Designing a minibinder against GrpB

An asparagine, flanked by a glutamate and a glycine, sits on a loop of the glutamate-rich protein GrpB from Bacilli. That loop and nearby strands and helices form the target site for a helical minibinder of 76 residues.

The target sequence, possibly one domain of the protein: MTRKITVVPPQKSWAKQYEQEKIRLKEIFTRQIIDIHHIGSTAIKNCQSKPVIDILLVVKEIQSVDMHNQEMQKNGYECLGENGISGRRFFSKGGDNRSHHLHVFQEGNPEIHRHLLFRNFMNSHLEEAIAYSQLKVELANKFAYDAESYSVGKDEFIKNIDQKAQKWYDKIR

The starting binder: MLSLEEQLREAMDALEDGLDDMPPDKREEVREALREAREVLEAFERGRREFTEEERAALRRLERFREIMGRLFSPQ

The predicted pose of the binder on its target:
């Protein structure tokens, strides 16, 4: 089934939704958790996004995550393995009415730094957050039922932001 | 460095796990690519040690579909 891409203004409730789910995830993964973060566009001020909370969970060993699949299912998650990103475990909550995406990485995975830096850079650079928001609105209007074209349309902007964010990080650290 | 056999298995595993979440217009293409990859893997298990150019093209097709999945379900 092809879902309509919907991009909405920032919601104050998103931070609370993240904090509530963080508590549940800590109970499931317990001692394996090194860190847990709110990432993606719902963690960026002044950026419209799909209303799906992206969560980054850092664990000691990625293969051990698979032992929690039954407990994740009991908590409303689909367990989707790597789902196209090597070294990830991906979980989706809410079925057809998606509410949360969980991205689990092993400590030391460079994706962790990249996603945290993207979030932090965008929260420190208002004009870039607004530009990304406008781009997503335009892409959602143009490709409302074409998720691949929507995602491809963001690629160059995201790559450019990753480069700027790394330069910014190197200056301030 | 992973061997070609190991790379093929990783690509197949990633795609099989996410197949039902793939856009419907991509699912049959991915199923066909997975079928081709399984034939390559079975030939390898029967003792074949090198991949033909056709089999290397199948690996590249699987990797392209992995890239599409990663893009669709990236946090960005």
């Amino acid at each position: 089934m092809t879902r309509k891409i919907t991009v909405v203004p920032p919601q104050k409730s998103w931070a609370k939704q993240y904090e509530q789910e963080k508590i549940r995830l800590k109970e499931i993964f317990t001692r394996q958790i090194i860190d847990i973060h709110h990432i993606g566009s719902t963690a960026i001020k002044n950026c419209q996004s799909k209303p799906v909370i992206d969560i980054l969970l850092v664990v000691k060993e990625i293969q051990s995550v698979d032992m929690h699949n039954q407990e994740m299912q009991k908590n409303g998650y689909e367990c989707l393995g790597e789902n196209g990103i090597s070294g990830r475990r991906f979980f989706s909550k809410g079925g057809d009415n998606r509410s949360h995406h969980l991205h689990v990485f092993q400590e030391g995975n460079p994706e962790i730094h990249r996603h945290l830096l993207f979030r932090n850079f965008m929260n420190s650079h208002l004009e870039e957050a607004i530009a990304y928001s406008q781009l997503k609105v335009e892409l959602a209007n143009k490709f409302a039922y074409d998720a691949e074209s929507y995602s491809v349309g963001k690629d160059e902007f995201i790559k450019n932001i990753d480069q700027k964010a790394q330069k910014w990080y190197d200056k301030i650290r | 460095m992973l061997s070609l056999e190991e790379q093929l298995r990783e690509a197949m595993d990633a795609l099989e796990d996410g197949l039902d979440d793939m856009p419907p217009d991509k699912r049959e293409e991915v199923r066909e690519a997975l079928r081709e990859a399984r034939e390559v893997l079975e030939a390898f298990e029967r003792g074949r040690r090198e991949f033909t150019e056709e089999e290397r093209a199948a690996l590249r097709r699987l990797e392209r579909f992995r890239e599409i999945m990663g893009r669709l379900f990236s946090p960005q």

Every structure and binding effect described here is computed, and none is measured. Each variant is made from, and compared with, the best design so far, called the parent.

What does K26Y do in the binder's second helix? It ranks better and becomes the parent. The lysine's salt bridge with target E148 gives way to a hydrogen bond from tyrosine. This glutamate apparently accepts a neutral partner, though the gain may also reflect a new hydrogen bond between binder D21 and target N83.

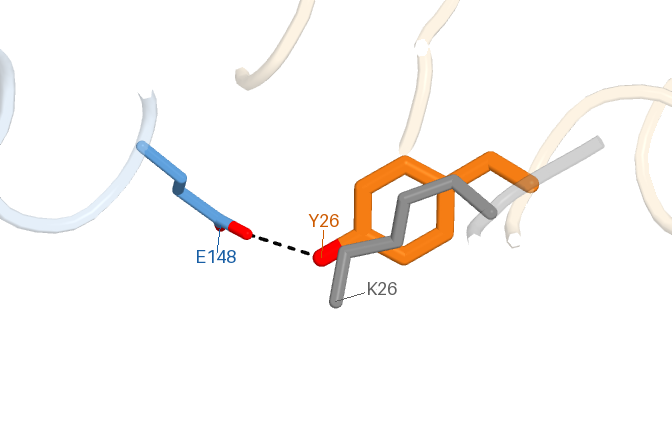
K26Y beside target E148, with the old side chain in gray, the new one in orange and the target's residues in blue. Only one of the repeated predictions is pictured each time, with dashes for its possible hydrogen bonds; only those that persist from model to model count as bonds in the text.

How does D17N+R66I+R71E+F73I fare? It ranks far worse and is dropped. No reliable bound structure emerges. In the parent, binder R71 pairs with target D155 and binder F73 rests against target F90, so charge reversal and loss of the ring are plausible causes, although no mutation is isolated.

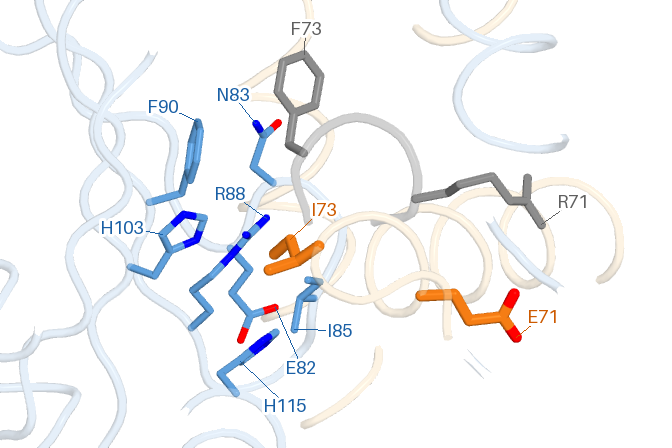
F73I and R71E laid onto the parent's pose, near target N83, R88 and F90.

What comes of D21H+Y26R+M69L+Q76F? The modelled interaction gets stronger, and all four mutations are kept. Binder H21 hydrogen-bonds to target E78, removing a close approach of negative charges but giving up bonds to target N83 and R98. Binder R26 restores the salt bridge with target E148, and binder L69 touches target G84 as well as N83.

At the binder's tip, F76 trades hydrogen bonds to target H115 and Y132 for packing that takes in target R114 alongside H115, F118 and I158. Elsewhere, binder R66 gains a salt bridge with target E82, while binder A14 loses its backbone bonds to that loop. The credit belongs to the set as a whole.

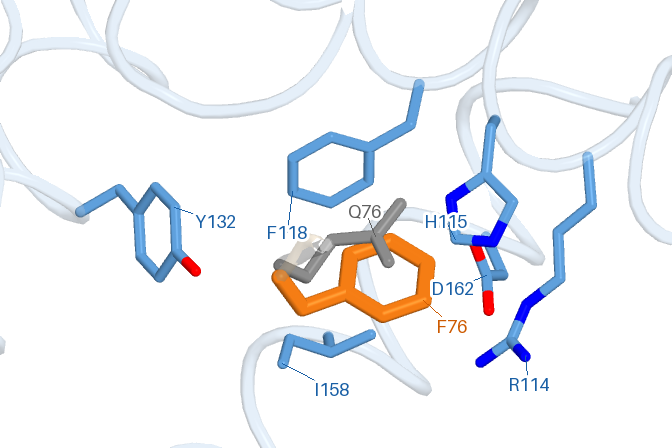
Q76F among target R114, H115, F118, Y132 and I158.

What happens with R71V in the third helix? This variant ranks far worse, so arginine stays. Valine still lies against target S151 and V152 but cannot form the salt bridge with target D155. The charge pair therefore seems to be much of what this position contributes.

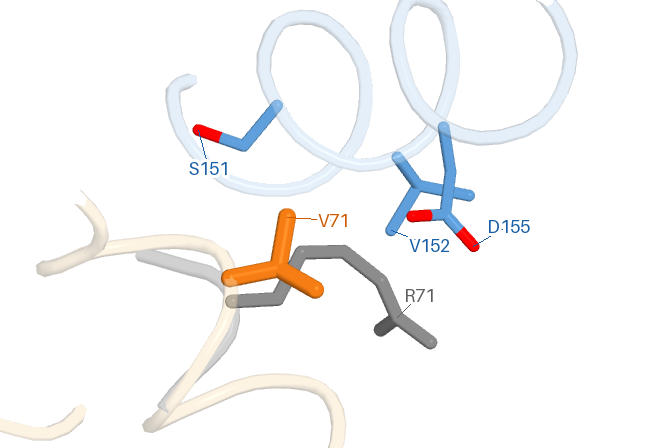
R71V beside target S151, V152 and D155.

And R71N+F73Q? The modelled interaction gets weaker, and the parent stands. Binder N71 has a backbone hydrogen bond with target S151 but no bridge to target D155. Binder Q73 holds on to target R88 and F90 while losing touch with N83. The missing charge pair is again a likely cost, perhaps alongside the missing ring.

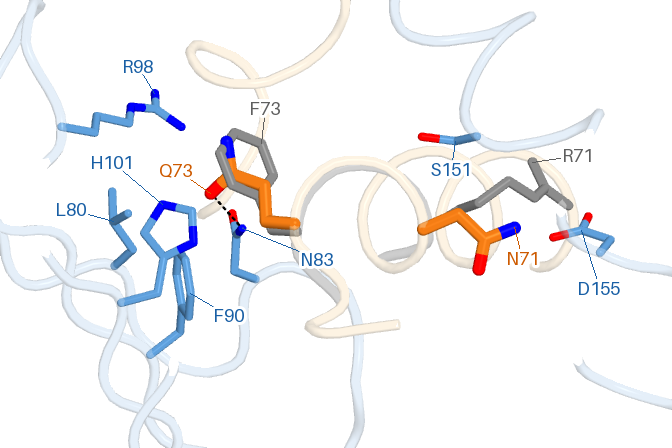
F73Q and R71N with target N83, F90, S151 and D155.

What is the effect of A14D in the first helix? It ranks better and is carried forward. Alanine has no lasting contact in the parent, whereas aspartate hydrogen-bonds to the backbone of target E82, N83 and G84. A loop's backbone NH groups are natural partners for a carboxylate, and these bonds appear to outweigh the nearby negative charge of target E82. Binder R66 also settles against target G84, while binder F73 leaves target N83.

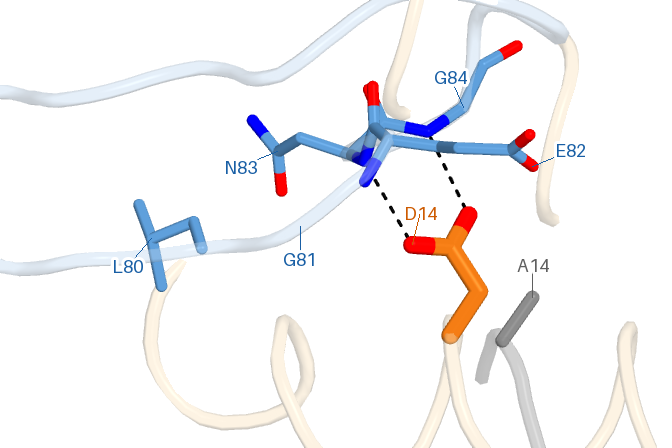
A14D beside the target stretch from L80 to G84.

Does E10A change anything? The ranking is about the same, and the parent is retained. Neither glutamate nor alanine at this first-helix position makes steady contact with the target, which probably explains the indifference.

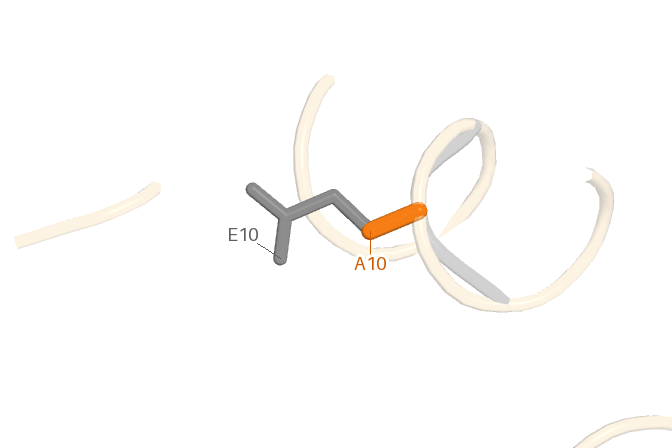
E10A, with no target residue near enough to draw.

Where does D14N+R26V+L69F+F76Y land? It ranks far worse and is discarded, with no dependable pose to inspect. The mutations remove the carboxylate facing the target's N83 loop and the positive charge facing target E148, and they enlarge two packing residues. Any of these could contribute.

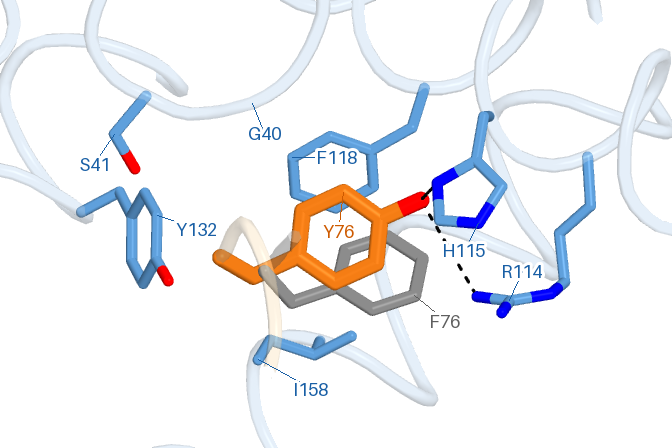
F76Y among target R114, H115, F118, Y132 and I158.

What about R64E in the third helix? The modelled interaction is essentially unchanged, and the mutation is not kept. Neither side chain engages the target steadily, so even a charge reversal seems to matter little here.

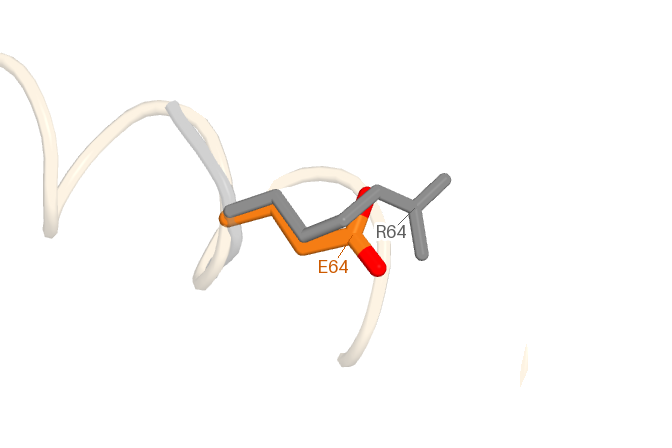
R64E, with no target residue within drawing range.

How does D14I compare with the parent? It ranks far worse, and aspartate remains. Isoleucine touches target G84, but its hydrocarbon side chain cannot accept hydrogen bonds from the loop backbone. Binder R66 also loses its bridge to target E82. New packing by binder L69 and F73 on the same loop apparently cannot replace those polar contacts.

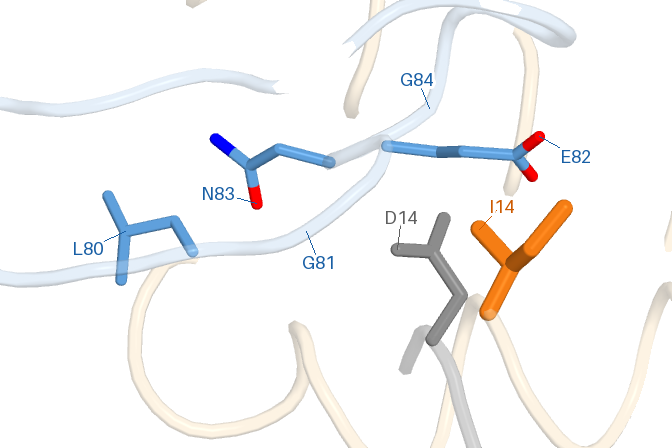
D14I next to target E82, N83 and G84.

What follows from D14E+H21K? The result is a weaker modelled interaction, so neither is adopted. Binder E14 bonds to the backbone of target N83 and G84 but no longer to that of E82. Binder K21 makes a salt bridge with target E78 in place of histidine's hydrogen bond. Glutamate may be too long to fit the loop neatly, though the lysine could share the blame.

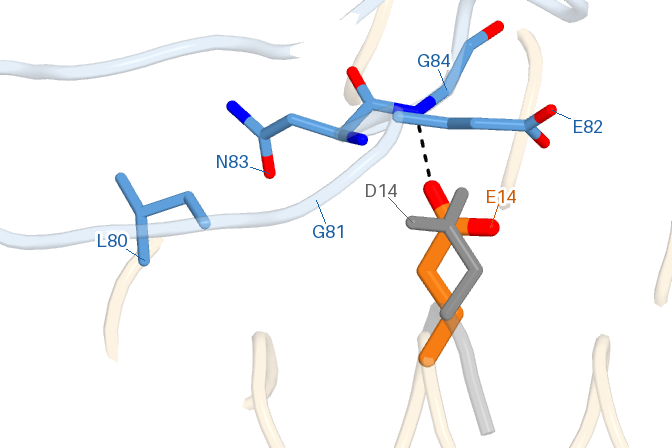
D14E alongside target E82, N83 and G84.

How does the binder respond to D14N+P24Q+F73W+F76K? It ranks far worse, and the variant is set aside. The binder docks differently, with its N14 now meeting target L80, N83 and R98. Binder position 24 leaves target T2 and only grazes K159, while binder W73 and K76 have no stable contacts. With the pose shifted, no single mutation can be held responsible.

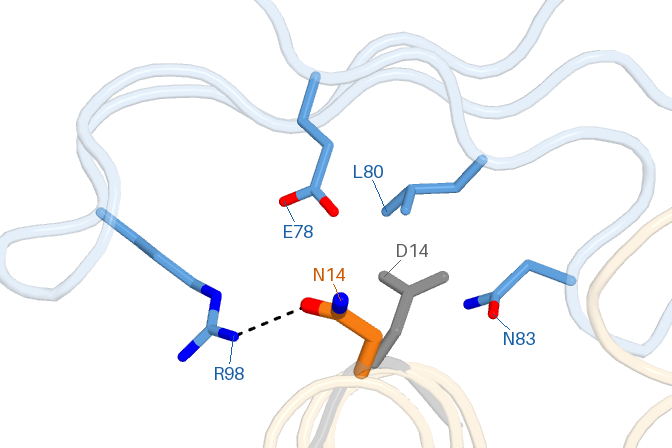
D14N with the parent laid onto the new pose, near target E78, L80, N83 and R98.

What does F76G do at the binder's tip? It ranks about level with the parent, which keeps its phenylalanine. The ring's packing against target R114, H115, F118 and I158 disappears, but glycine makes backbone hydrogen bonds with target S41, D54 and Y132. One kind of contact seems to compensate for the other.

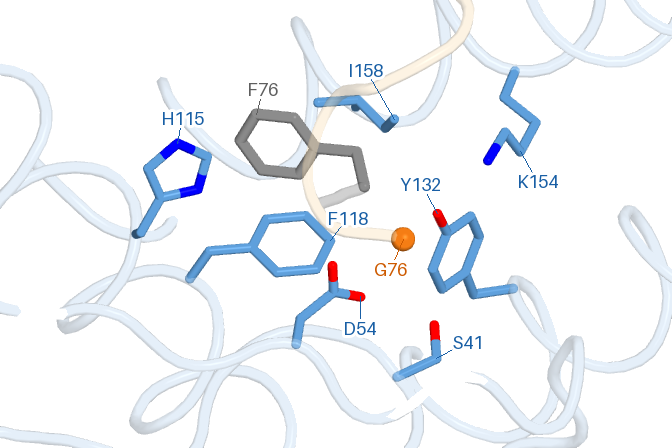
F76G among target S41, D54, H115, F118 and Y132.

And what of D13Q+A58V? The pair ranks better and joins the parent. Neither position, in the first and third helices respectively, holds a steady target contact before or after, and binder D14 loses its bond to the backbone of target E82. The contacts do not explain this gain.

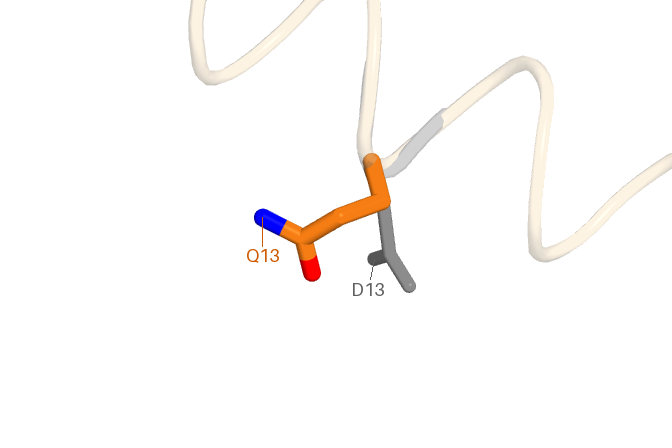
D13Q, with no target residue close enough to show.

How does D14K+D17I+G70T+P75M turn out? It ranks far worse and is rejected. The binder cannot be placed with confidence. Its K14 reverses the charge facing the target's loop backbone, and its T70 adds bulk where glycine only skims that loop. Its M75 replaces a proline nestled against target I39, D54, H103 and H115. Each is a possible cause.

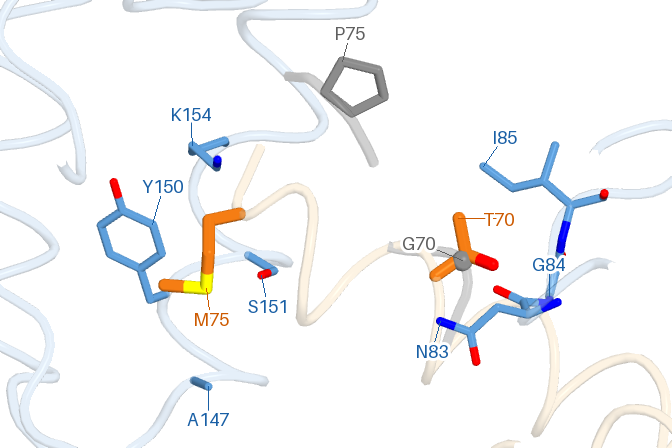
P75M and G70T laid onto the parent's pose, with target N83, G84, I85, Y150 and K154.

What does D14T+F73W bring? The modelled interaction weakens, leaving the parent in place. Binder W73 adds target N83 and H101 to the existing packing on F90 and R98, but binder T14 merely brushes the loop. The lost hydrogen bonds are a likely cost, and tryptophan's own effect cannot be separated out.

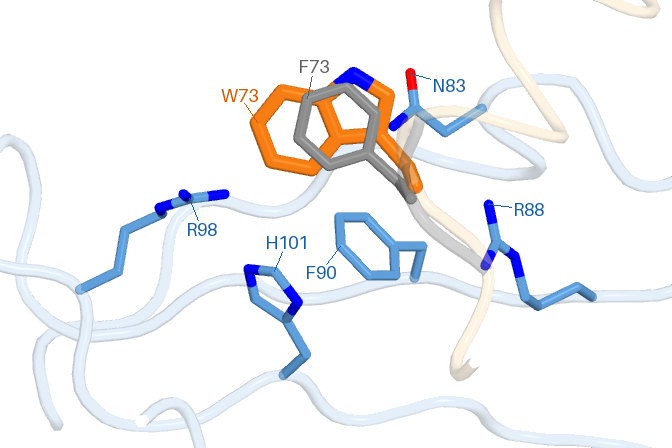
F73W among target N83, R88, F90, R98 and H101.

What happens with S74G in the binder's tail? It ranks far worse, so serine stays. Both residues make only glancing contact near target R88 and H103, and binder R66 loses its packing on target G84. That hardly accounts for so large a drop. Glycine's flexibility may loosen the tail between binder F73 and P75.

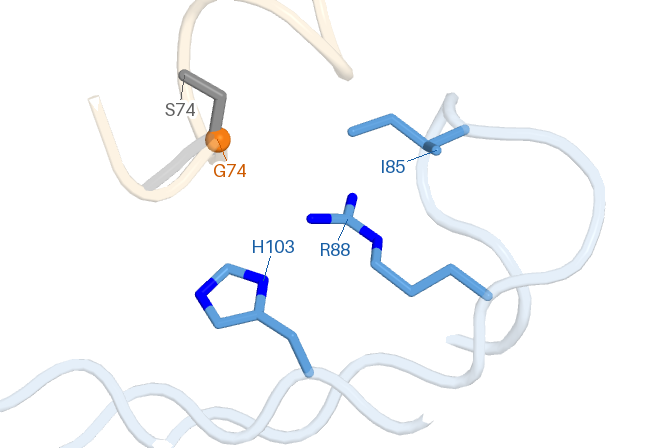
S74G near target I85, R88 and H103.

Which design ranks best overall? It carries D13Q+A14D+D21H+K26R+A58V+M69L+Q76F, ranks far better than the start and has a confidently predicted interface.

Its sequence: MLSLEEQLREAMQDLEDGLDHMPPDRREEVREALREAREVLEAFERGRREFTEEERAVLRRLERFREILGRLFSPF

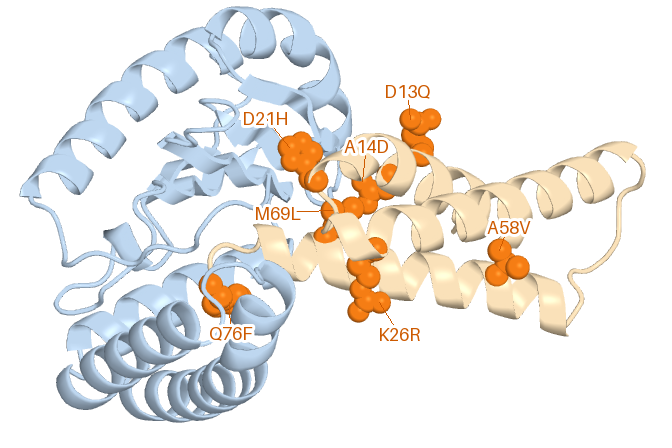
The final complex, with the target in pale blue, the binder in pale orange and side chains that differ from the start as orange spheres.

What does this target want from a binder? The predictions most clearly favor an aspartate at binder position 14, accepting hydrogen bonds from the backbone of target N83 and G84, and an arginine at binder position 71, pairing with target D155. They also favor serine over glycine at binder position 74.

Support is less direct for the rest of the interface: a hydrogen-bonding residue at binder 21 facing target E78, a donor or positive charge at binder 26 facing target E148, and binder R66 opposite target E82. Nonpolar packing comes from the binder's I68, L72, F73 and P75, while its position 76 does about equally well with phenylalanine or glycine.

The predictions argue against a hydrophobic residue at binder 14 or losing the positive charge at binder 71. Every variant that replaces D14, R71 or F73 in the binder ranks worse, although F73 is never changed alone. Binder positions 10 and 64, which lack steady target contacts, tolerate the changes tried.